The binder covers a patch of an Actinomycetes ester cyclase where a helix lies beside short stretches of strand and neighbouring loops. The patch mixes aromatic and aliphatic side chains with acidic groups and exposed backbone. The binder is a nanobody, whose three variable loops are called CDR1, CDR2 and CDR3. Nothing here has been measured: all structures and outcomes are computed.

The target sequence is: MHQELRDFYRLYLEMVNSHEFARIGEFFHDTIDFNGTSLTRDDMAAWMRGNIAAVPDLWLTADEPIVEGSRLAVRIIISGTPQQEWLGLAPNGATVTFSETAFYEVEEGRFRSIRNLMDMDSLRAQLLA

The starting nanobody is: QVQLVESGGGLVQTGDSLRLSCAASGRTDSPGVMGWFRQAPGKERELVAAILLESGSTYYADFAKGRFTISRDNAKNMLYLRMSSLKPEDTAVYYCAAASLFGDVRDPRYYAYWGQGTQVTVSS

Modelled complex:
């Protein structure tokens, strides 16, 4: 069970990093709870595509997920070089690196819930420099 | 860079209706979210309603459900808030806001773009 969720998360990050967003239905229910708000699978895919459009070299790595039951907690390191406005911030030519902490609930083999926090202060400091 | 300009605020009486408008201009390259927030004197800004630009899904604060409607005209790049059955407790400055979708739509800290606000005052 726990190894299955770790394998699931590894495959999820592989899909994200290879930009295979047509495969999003393998990982997400048709709707999910994102920080208390219901989002569709298409909302998530559009968001992911927007990130790659702004940051073509975007790359995510993760620590080993902490697993309890059907829940995952993950520290993610995000890196890339924004080429256009991203998350409300103008590019400055820098390659940025910052973290995200995310809590997930998996139900019937797909994400049902995500609670995340991105280190936006670090991102701002790198792009406003 | 997105610029947001609200209009349509004013003084109304309890039970009246009012439509707020927000003109958006500038470049938006990714799907995201737009919303209306309000701030009464001495209180924090709070979400009134939000709309996800890809799906068109809408979200309402509890006090707004059944009384307020958020909508968007994609062709005119306009966001609207139709408010009905207004109460004195709806008195506030109303702000149009926009963001890329990356956090809780109810949290004003995730919105990168804000209008100047438009005052709505509801008298008894």
């Amino acid at each position: 069970m726990h190894q299955e969720l770790r394998d699931f998360y590894r495959l999820y990050l592989e899909m994200v990093n290879s930009h295979e967003f047509a495969r999003i239905g393998e990982f997400f229910h048709d709707t999910i709870d994102f920080n208390g708000t219901s989002l569709t699978r298409d909302d998530m895919a559009a968001w992911m595509r927007g990130n790659i459009a702004a940051v073509p070299d975007l790359w995510l790595t993760a620590d080993e997920p902490i697993v309890e039951g059907s829940r995952l907690a993950v520290r993610i390191i995000i890196s890339g070089t924004p080429q256009q406005e991203w998350l409300g911030l103008a590019p400055n030519g820098a390659t940025v690196t910052f973290s995200e902490t995310a809590f997930y609930e998996v139900e019937e083999g797909r994400f049902r819930s995500i609670r995340n926090l991105m280190d936006m202060d670090s991102l701002r400091a790198q792009l406003l420099a | 860079q997105v610029q947001l300009v609200e209009s349509g605020g004013g003084l109304v009486q309890t039970g009246d209706s009012l439509r707020l408008s927000c003109a958006a201009s500038g470049r938006t390259d990714s799907p995201g979210v737009m919303g209306w927030f309000r701030q009464a004197p001495g209180k924090e800004r709070e979400l009134v309603a939000a709309i996800l630009l890809e799906s068109g899904s809408t979200y309402y604060a509890d006090f707004a459900k059944g009384r307020f409607t958020i909508s968007r005209d994609n062709a005119k790049n306009m966001l609207y808030l139709r408010m009905s059955s207004l109460k004195p407790e709806d008195t506030a400055v109303y702000y149009c806001a926009a963001a890329s979708l990356f956090g809780d739509v109810r949290d004003p800290r995730y919105y990168a773009y804000w209008g100047q606000g438009t005052q709505v005052t509801v008298s008894s």

Numbering is sequential along each chain and follows no antibody scheme. Target residues are identified as such, and all others belong to the binder. Each trial edits the reference, the best design so far, which at first is the starting nanobody.

Trial 1 changes Leu52 to Ile, Tyr59 to Phe, Leu101 to Tyr and Phe102 to Val. The predicted interaction loses much of its strength against the reference. In the reference, Leu52 in CDR2 rests on target Leu39 and Asp43, while Tyr59 grazes target Thr37. In CDR3, Leu101 meets target Leu39, and Phe102 lies against target Trp47, Leu87, Met118 and Met120. Valine may be too small for that hydrophobic surface, but the variant has no reliable pose, and no single edit can be blamed.

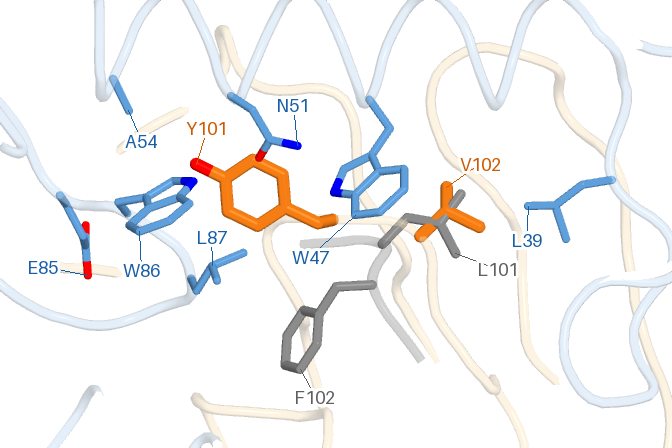
Phe102 to Val and Leu101 to Tyr are overlaid on the earlier pose near target Leu39, Trp47 and Leu87, with old side chains gray, new ones orange and target residues blue. Dashes in these pictures mark polar contacts in a single prediction; some don't hold up in repeat predictions, and the text doesn't count them.

Trial 2 changes Gly32 to Pro, Val33 to Ile, Ser100 to Asn and Arg106 to Gly. These edits are expected to weaken binding greatly. Gly32 and Val33 in CDR1 have no lasting contact beforehand, whereas Ser100 touches target Leu87 and Arg106 hydrogen bonds to the backbone of target Asn35. The variant cannot be placed with confidence. Proline restricts a backbone and glycine loosens it, so altered loop shapes are one possible cause.

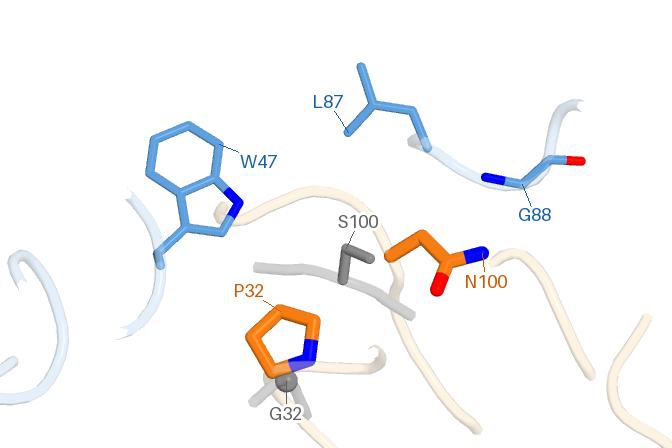
Ser100 to Asn and Gly32 to Pro appear with target Trp47, Leu87 and Gly88.

Trial 3 changes Val105 to Thr in CDR3. Next to the reference, the variant is predicted to bind about equally well. Valine packs against target Thr37, and the similarly shaped threonine hydrogen bonds to it. The new bond may only repay the cost of taking a hydroxyl out of water. Valine stays.

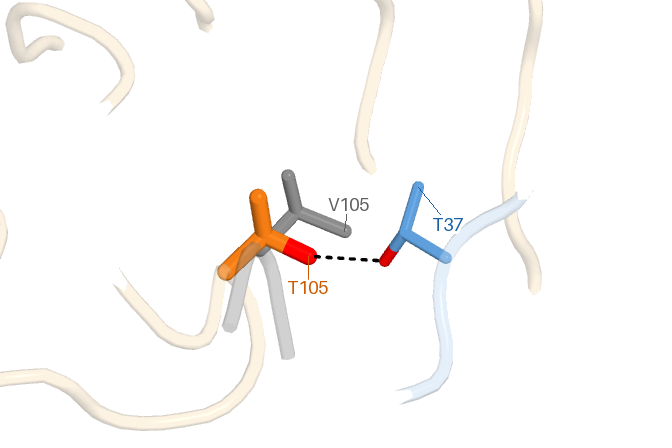
Val105 to Thr appears beside target Thr37.

Trial 4 changes Ser55 to Gln and Tyr113 to His. The modelled interaction loses strength against the reference. Ser55 in CDR2 hydrogen bonds to target Asp43 through both backbone and side chain, while glutamine merely lies against target Asp42 and Asp43. In CDR3, histidine keeps tyrosine's hydrogen bond to target Glu85 but loses its packing. Either loss could account for the result.

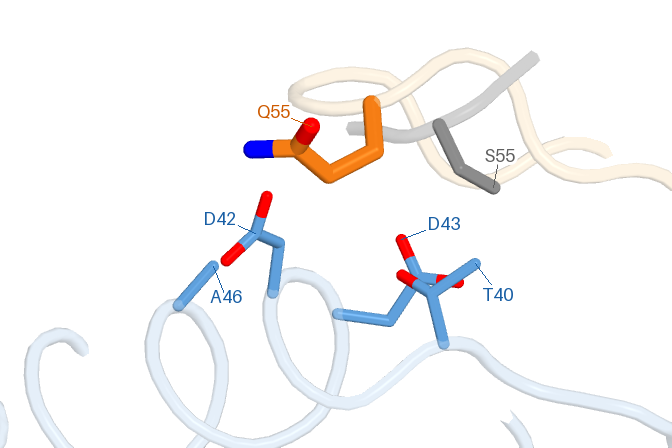
Ser55 to Gln is shown with target Thr40, Asp42, Asp43 and Ala46.

Trial 5 changes Gly32 to Tyr and Leu101 to Met. The pair is expected to improve binding greatly, and the variant becomes the reference. Tyr32 sets a ring against target Trp47, where glycine offers no steady contact. Met101 gives up leucine's packing against target Leu39 and backbone hydrogen bond to target Trp47, and instead brushes target Trp47, Leu87, Met118 and Met120. Phe102 meanwhile leaves target Leu87 and Met118 and gains target Phe34. Covering the tryptophan plausibly drives the gain, although neither edit is tested alone.

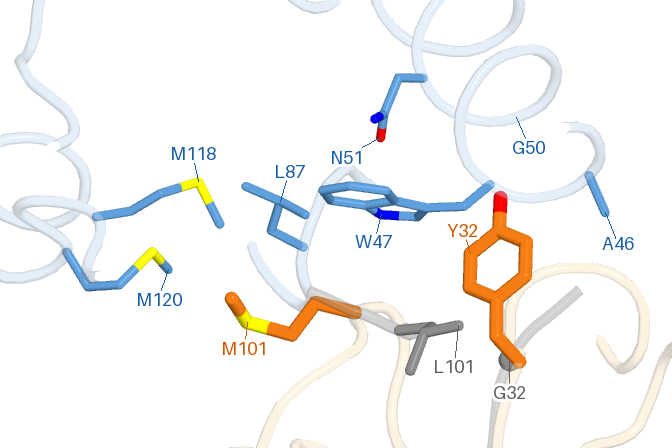
Leu101 to Met and Gly32 to Tyr are shown with target Trp47, Leu87, Met118 and Met120.

Trial 6 changes Arg27 to His and Ser100 to Tyr. Next to the reference, the variant is predicted to bind far worse. Arg27 in CDR1 hydrogen bonds to target Gln84, but the shorter histidine only grazes target Glu85. Tyr100 extends serine's contact with target Leu87 to target Gly88. Elsewhere, Gln1 loses its backbone bond to target Glu85 and Leu52 leaves target Asp43, so the added local contact may come at the expense of the wider fit.

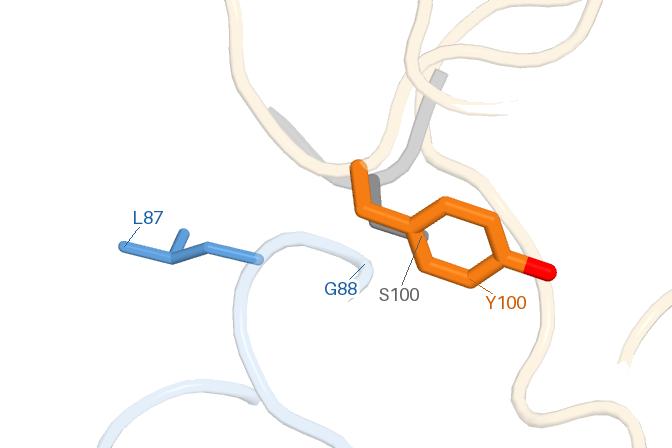
Ser100 to Tyr appears beside target Leu87 and Gly88.

Trial 7 changes Tyr32 to Trp, Ser55 to Glu, Gly103 to Ala and Tyr110 to Asp. The computed interaction is far weaker than that of the reference, and no dependable pose emerges. The edits alter the ring on target Trp47, the hydroxyl bonded to target Asp43, a glycine whose backbone bonds to target Thr37, and a faint contact with target Asn35. Repulsion between Glu55 and target Asp42 and Asp43 is one plausible contributor.

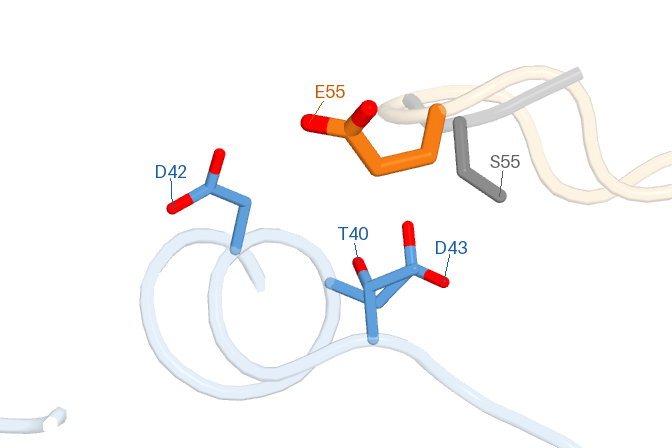
Ser55 to Glu is drawn with target Thr40, Asp42 and Asp43.

Trial 8 changes Tyr110 to Leu in CDR3. This edit is expected to improve binding and is carried forward. Tyrosine only skims target Asn35, and leucine makes no lasting contact, so the contacts do not explain the gain.

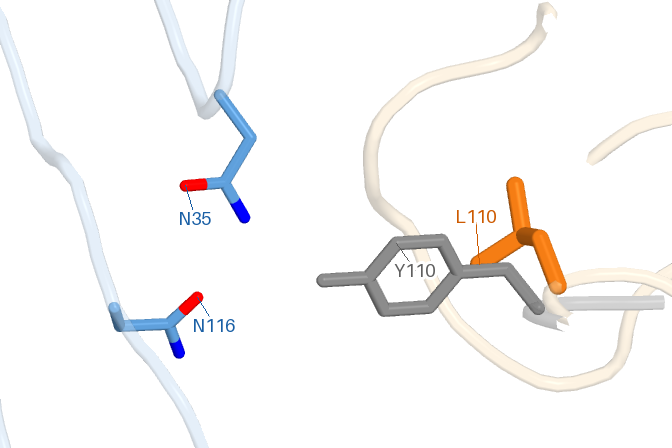
Tyr110 to Leu is drawn with target Asn35 and Asn116.

Trial 9 changes Arg106 to Ser. Next to the reference, the variant binds about equally well in the prediction. Arg106 has no steady partner in this reference, and serine finds none either, which may explain the tolerance. Val105 loses a backbone bond to target Thr37 at no evident cost. Arginine stays.

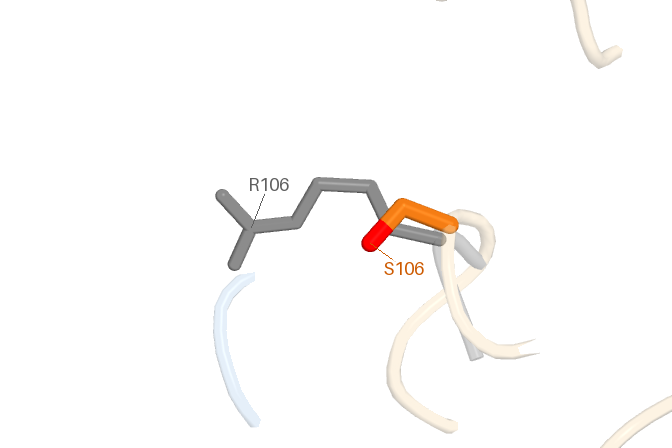
Arg106 to Ser is shown with no target residue close enough to draw.

Trial 10 changes Arg27 to Phe, Tyr32 to Trp, Ser100 to Gly and Asp104 to Ser. The predicted interaction loses a great deal of strength against the reference. Trp32 still meets target Trp47, and Ser104, like aspartate, grazes target Asn35 and Thr37. Phe27, however, loses arginine's light touch on target Gln84 and Glu85, and Gly100 only skims target Leu87, where serine packs. The pose shifts, and Met101 no longer packs against target Trp47. A more flexible CDR3 could be partly responsible.

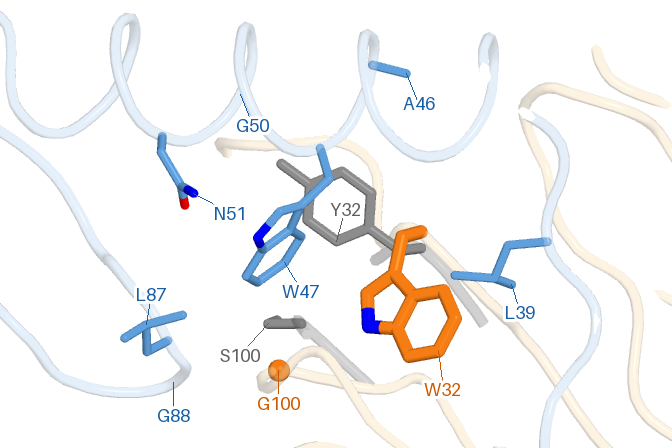
Tyr32 to Trp and Ser100 to Gly appear with target Trp47, Leu87 and Gly88.

Trial 11 changes Asp29 to Ser, Ser55 to Thr, Ser100 to Asn and Phe102 to Leu. Together they are expected to improve binding, and all four enter the reference. Asp29 has no steady contact, whereas Ser29 hydrogen bonds to target Glu85, as suits a neutral donor facing a carboxylate. Thr55 keeps the side-chain bond to target Asp43, though not the backbone one, and Ser57 now bonds there too. Asn100 reaches target Gly88 as well as target Leu87. Leu102 retains phenylalanine's hydrophobic partners, target Phe34, Leu39 and Trp47, while dropping target Asp43. The credit belongs to the set.

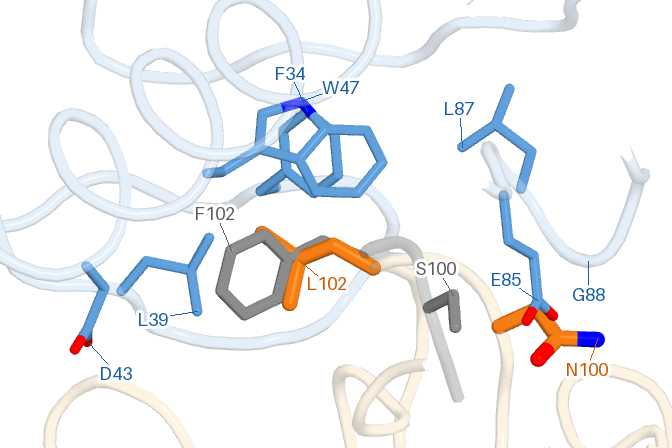
Phe102 to Leu and Ser100 to Asn are shown with target Phe34, Leu39, Trp47, Leu87 and Gly88.

Trial 12 changes Tyr32 to Glu and Leu102 to Asp. Next to the reference, the variant is predicted to bind far worse, and its placement is uncertain. Both original side chains lie against target Trp47, with Leu102 also meeting target Phe34 and Leu39. Carboxylates probably fare badly here because such a surface offers little to replace their surrounding water.

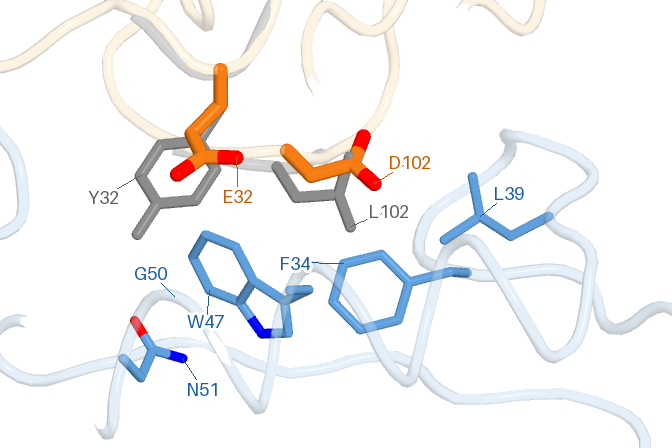
Leu102 to Asp and Tyr32 to Glu are overlaid on the earlier pose near target Phe34, Leu39 and Trp47.

Trial 13 changes Asp104 to Ser and Val105 to Gln. The modelled interaction weakens sharply against the reference. Where aspartate makes only glancing contact, Ser104 packs against target Asn35 and bonds to its backbone. Gln105 keeps valine's contacts with target Thr37 and adds a hydrogen bond. These contacts do not explain the loss, and they show that extra hydrogen bonds need not improve a prediction.

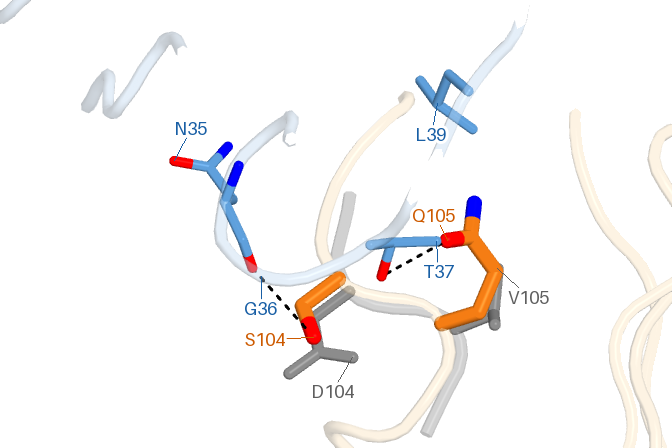
Val105 to Gln and Asp104 to Ser appear with target Asn35, Gly36, Thr37 and Leu39.

Trial 14 changes Leu102 to Ile and Val105 to Met. The pair is expected to leave binding about as it is, and is not kept. Ile102 holds target Phe34 and Trp47 but loses target Leu39, while Met105 preserves the packing and backbone bond at target Thr37. Both sites seem to accept some variation in hydrophobic shape.

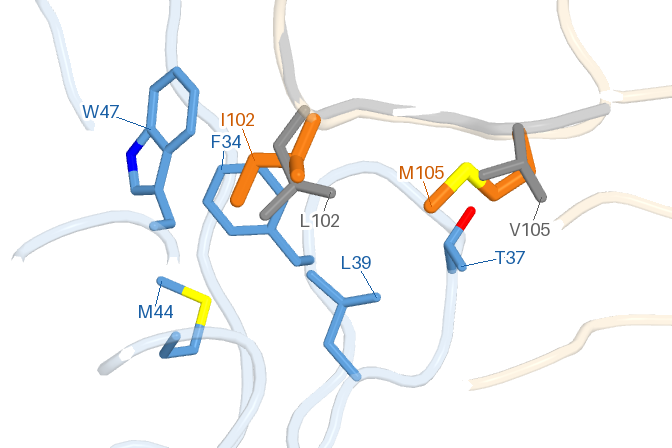
Leu102 to Ile and Val105 to Met are drawn with target Phe34, Thr37, Leu39 and Trp47.

Trial 15 changes Ser29 to Gln, Tyr59 to Gly, Asn100 to Pro and Leu102 to Glu. Next to the reference, predicted binding is far worse, with no trustworthy pose. In the reference, Ser29 bonds to target Glu85, Asn100 covers target Leu87 and Gly88, and Tyr59 rests on target Thr37 while bonding to the backbone of target Ser38. Removing that ring, constraining CDR3 or putting a charge in the hydrophobic site of Leu102 could each do harm.

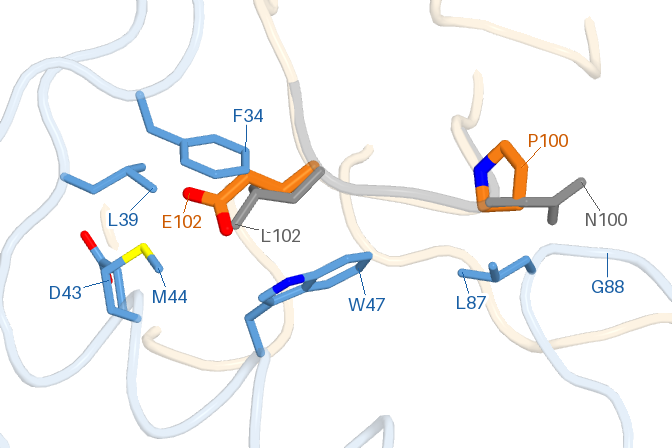
Leu102 to Glu and Asn100 to Pro are overlaid on the earlier pose near target Phe34, Trp47, Leu87 and Gly88.

Trial 16 changes Leu52 to Ile. The predicted interaction roughly keeps the strength of the reference, so leucine stays. Both isomers rest against target Asp43. Nearby adjustments, including Met101 exchanging target Trp47 for target Leu87, appear to balance out.

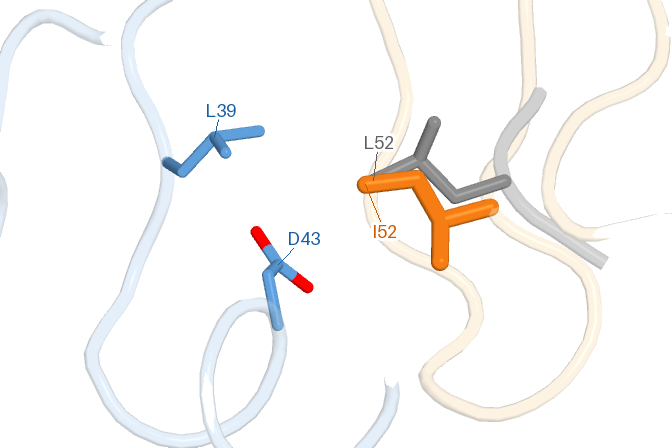
Leu52 to Ile appears beside target Leu39 and Asp43.

The best design overall comes from trial 11. It carries Ser29, Tyr32, Thr55, Asn100, Met101, Leu102 and Leu110, has a confidently modelled interface, and is predicted to bind far better than the starting nanobody.

Its sequence is: QVQLVESGGGLVQTGDSLRLSCAASGRTSSPYVMGWFRQAPGKERELVAAILLETGSTYYADFAKGRFTISRDNAKNMLYLRMSSLKPEDTAVYYCAAANMLGDVRDPRLYAYWGQGTQVTVSS

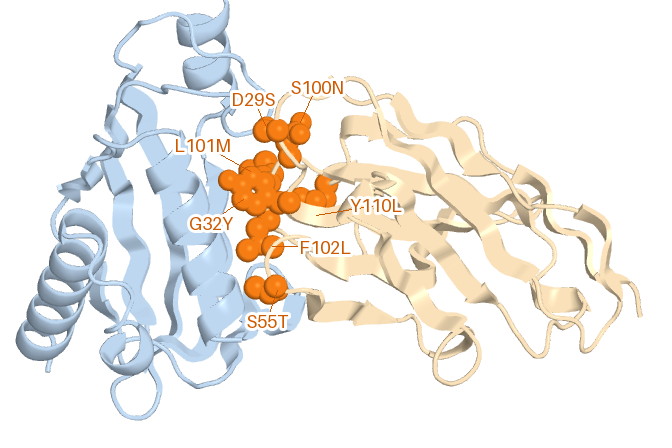
The whole final complex shows the target in pale blue and the binder in pale orange, with side chains that differ from the start as orange spheres.

The predictions favor a binder that covers target Trp47 and the adjoining target Phe34 and Leu39 with uncharged, largely hydrophobic side chains: tyrosine at binder position 32, methionine at 101, and leucine or isoleucine at 102. Around this centre they favor small hydroxyl donors, with Thr28 and Ser29 facing target Glu85, and Thr55 and Ser57 facing target Asp43. Tyr59 and the backbones of Gly103 and Val105 hold the strand at target Thr37, and Asn100 fits against target Leu87 and Gly88. Leu110 is the only gain isolated by a single edit, although it makes no steady contact.

The predictions disfavor variants with acidic residues at binder positions 32, 55 or 102, long side chains at 55, or tyrosine, glycine or proline at 100, as well as the pairing of Ser104 with Gln105. Each of these warnings comes from combined edits, so the chemical pattern is firmer than any single assignment: keep charge off the hydrophobic centre, and meet the target's acids with small neutral donors.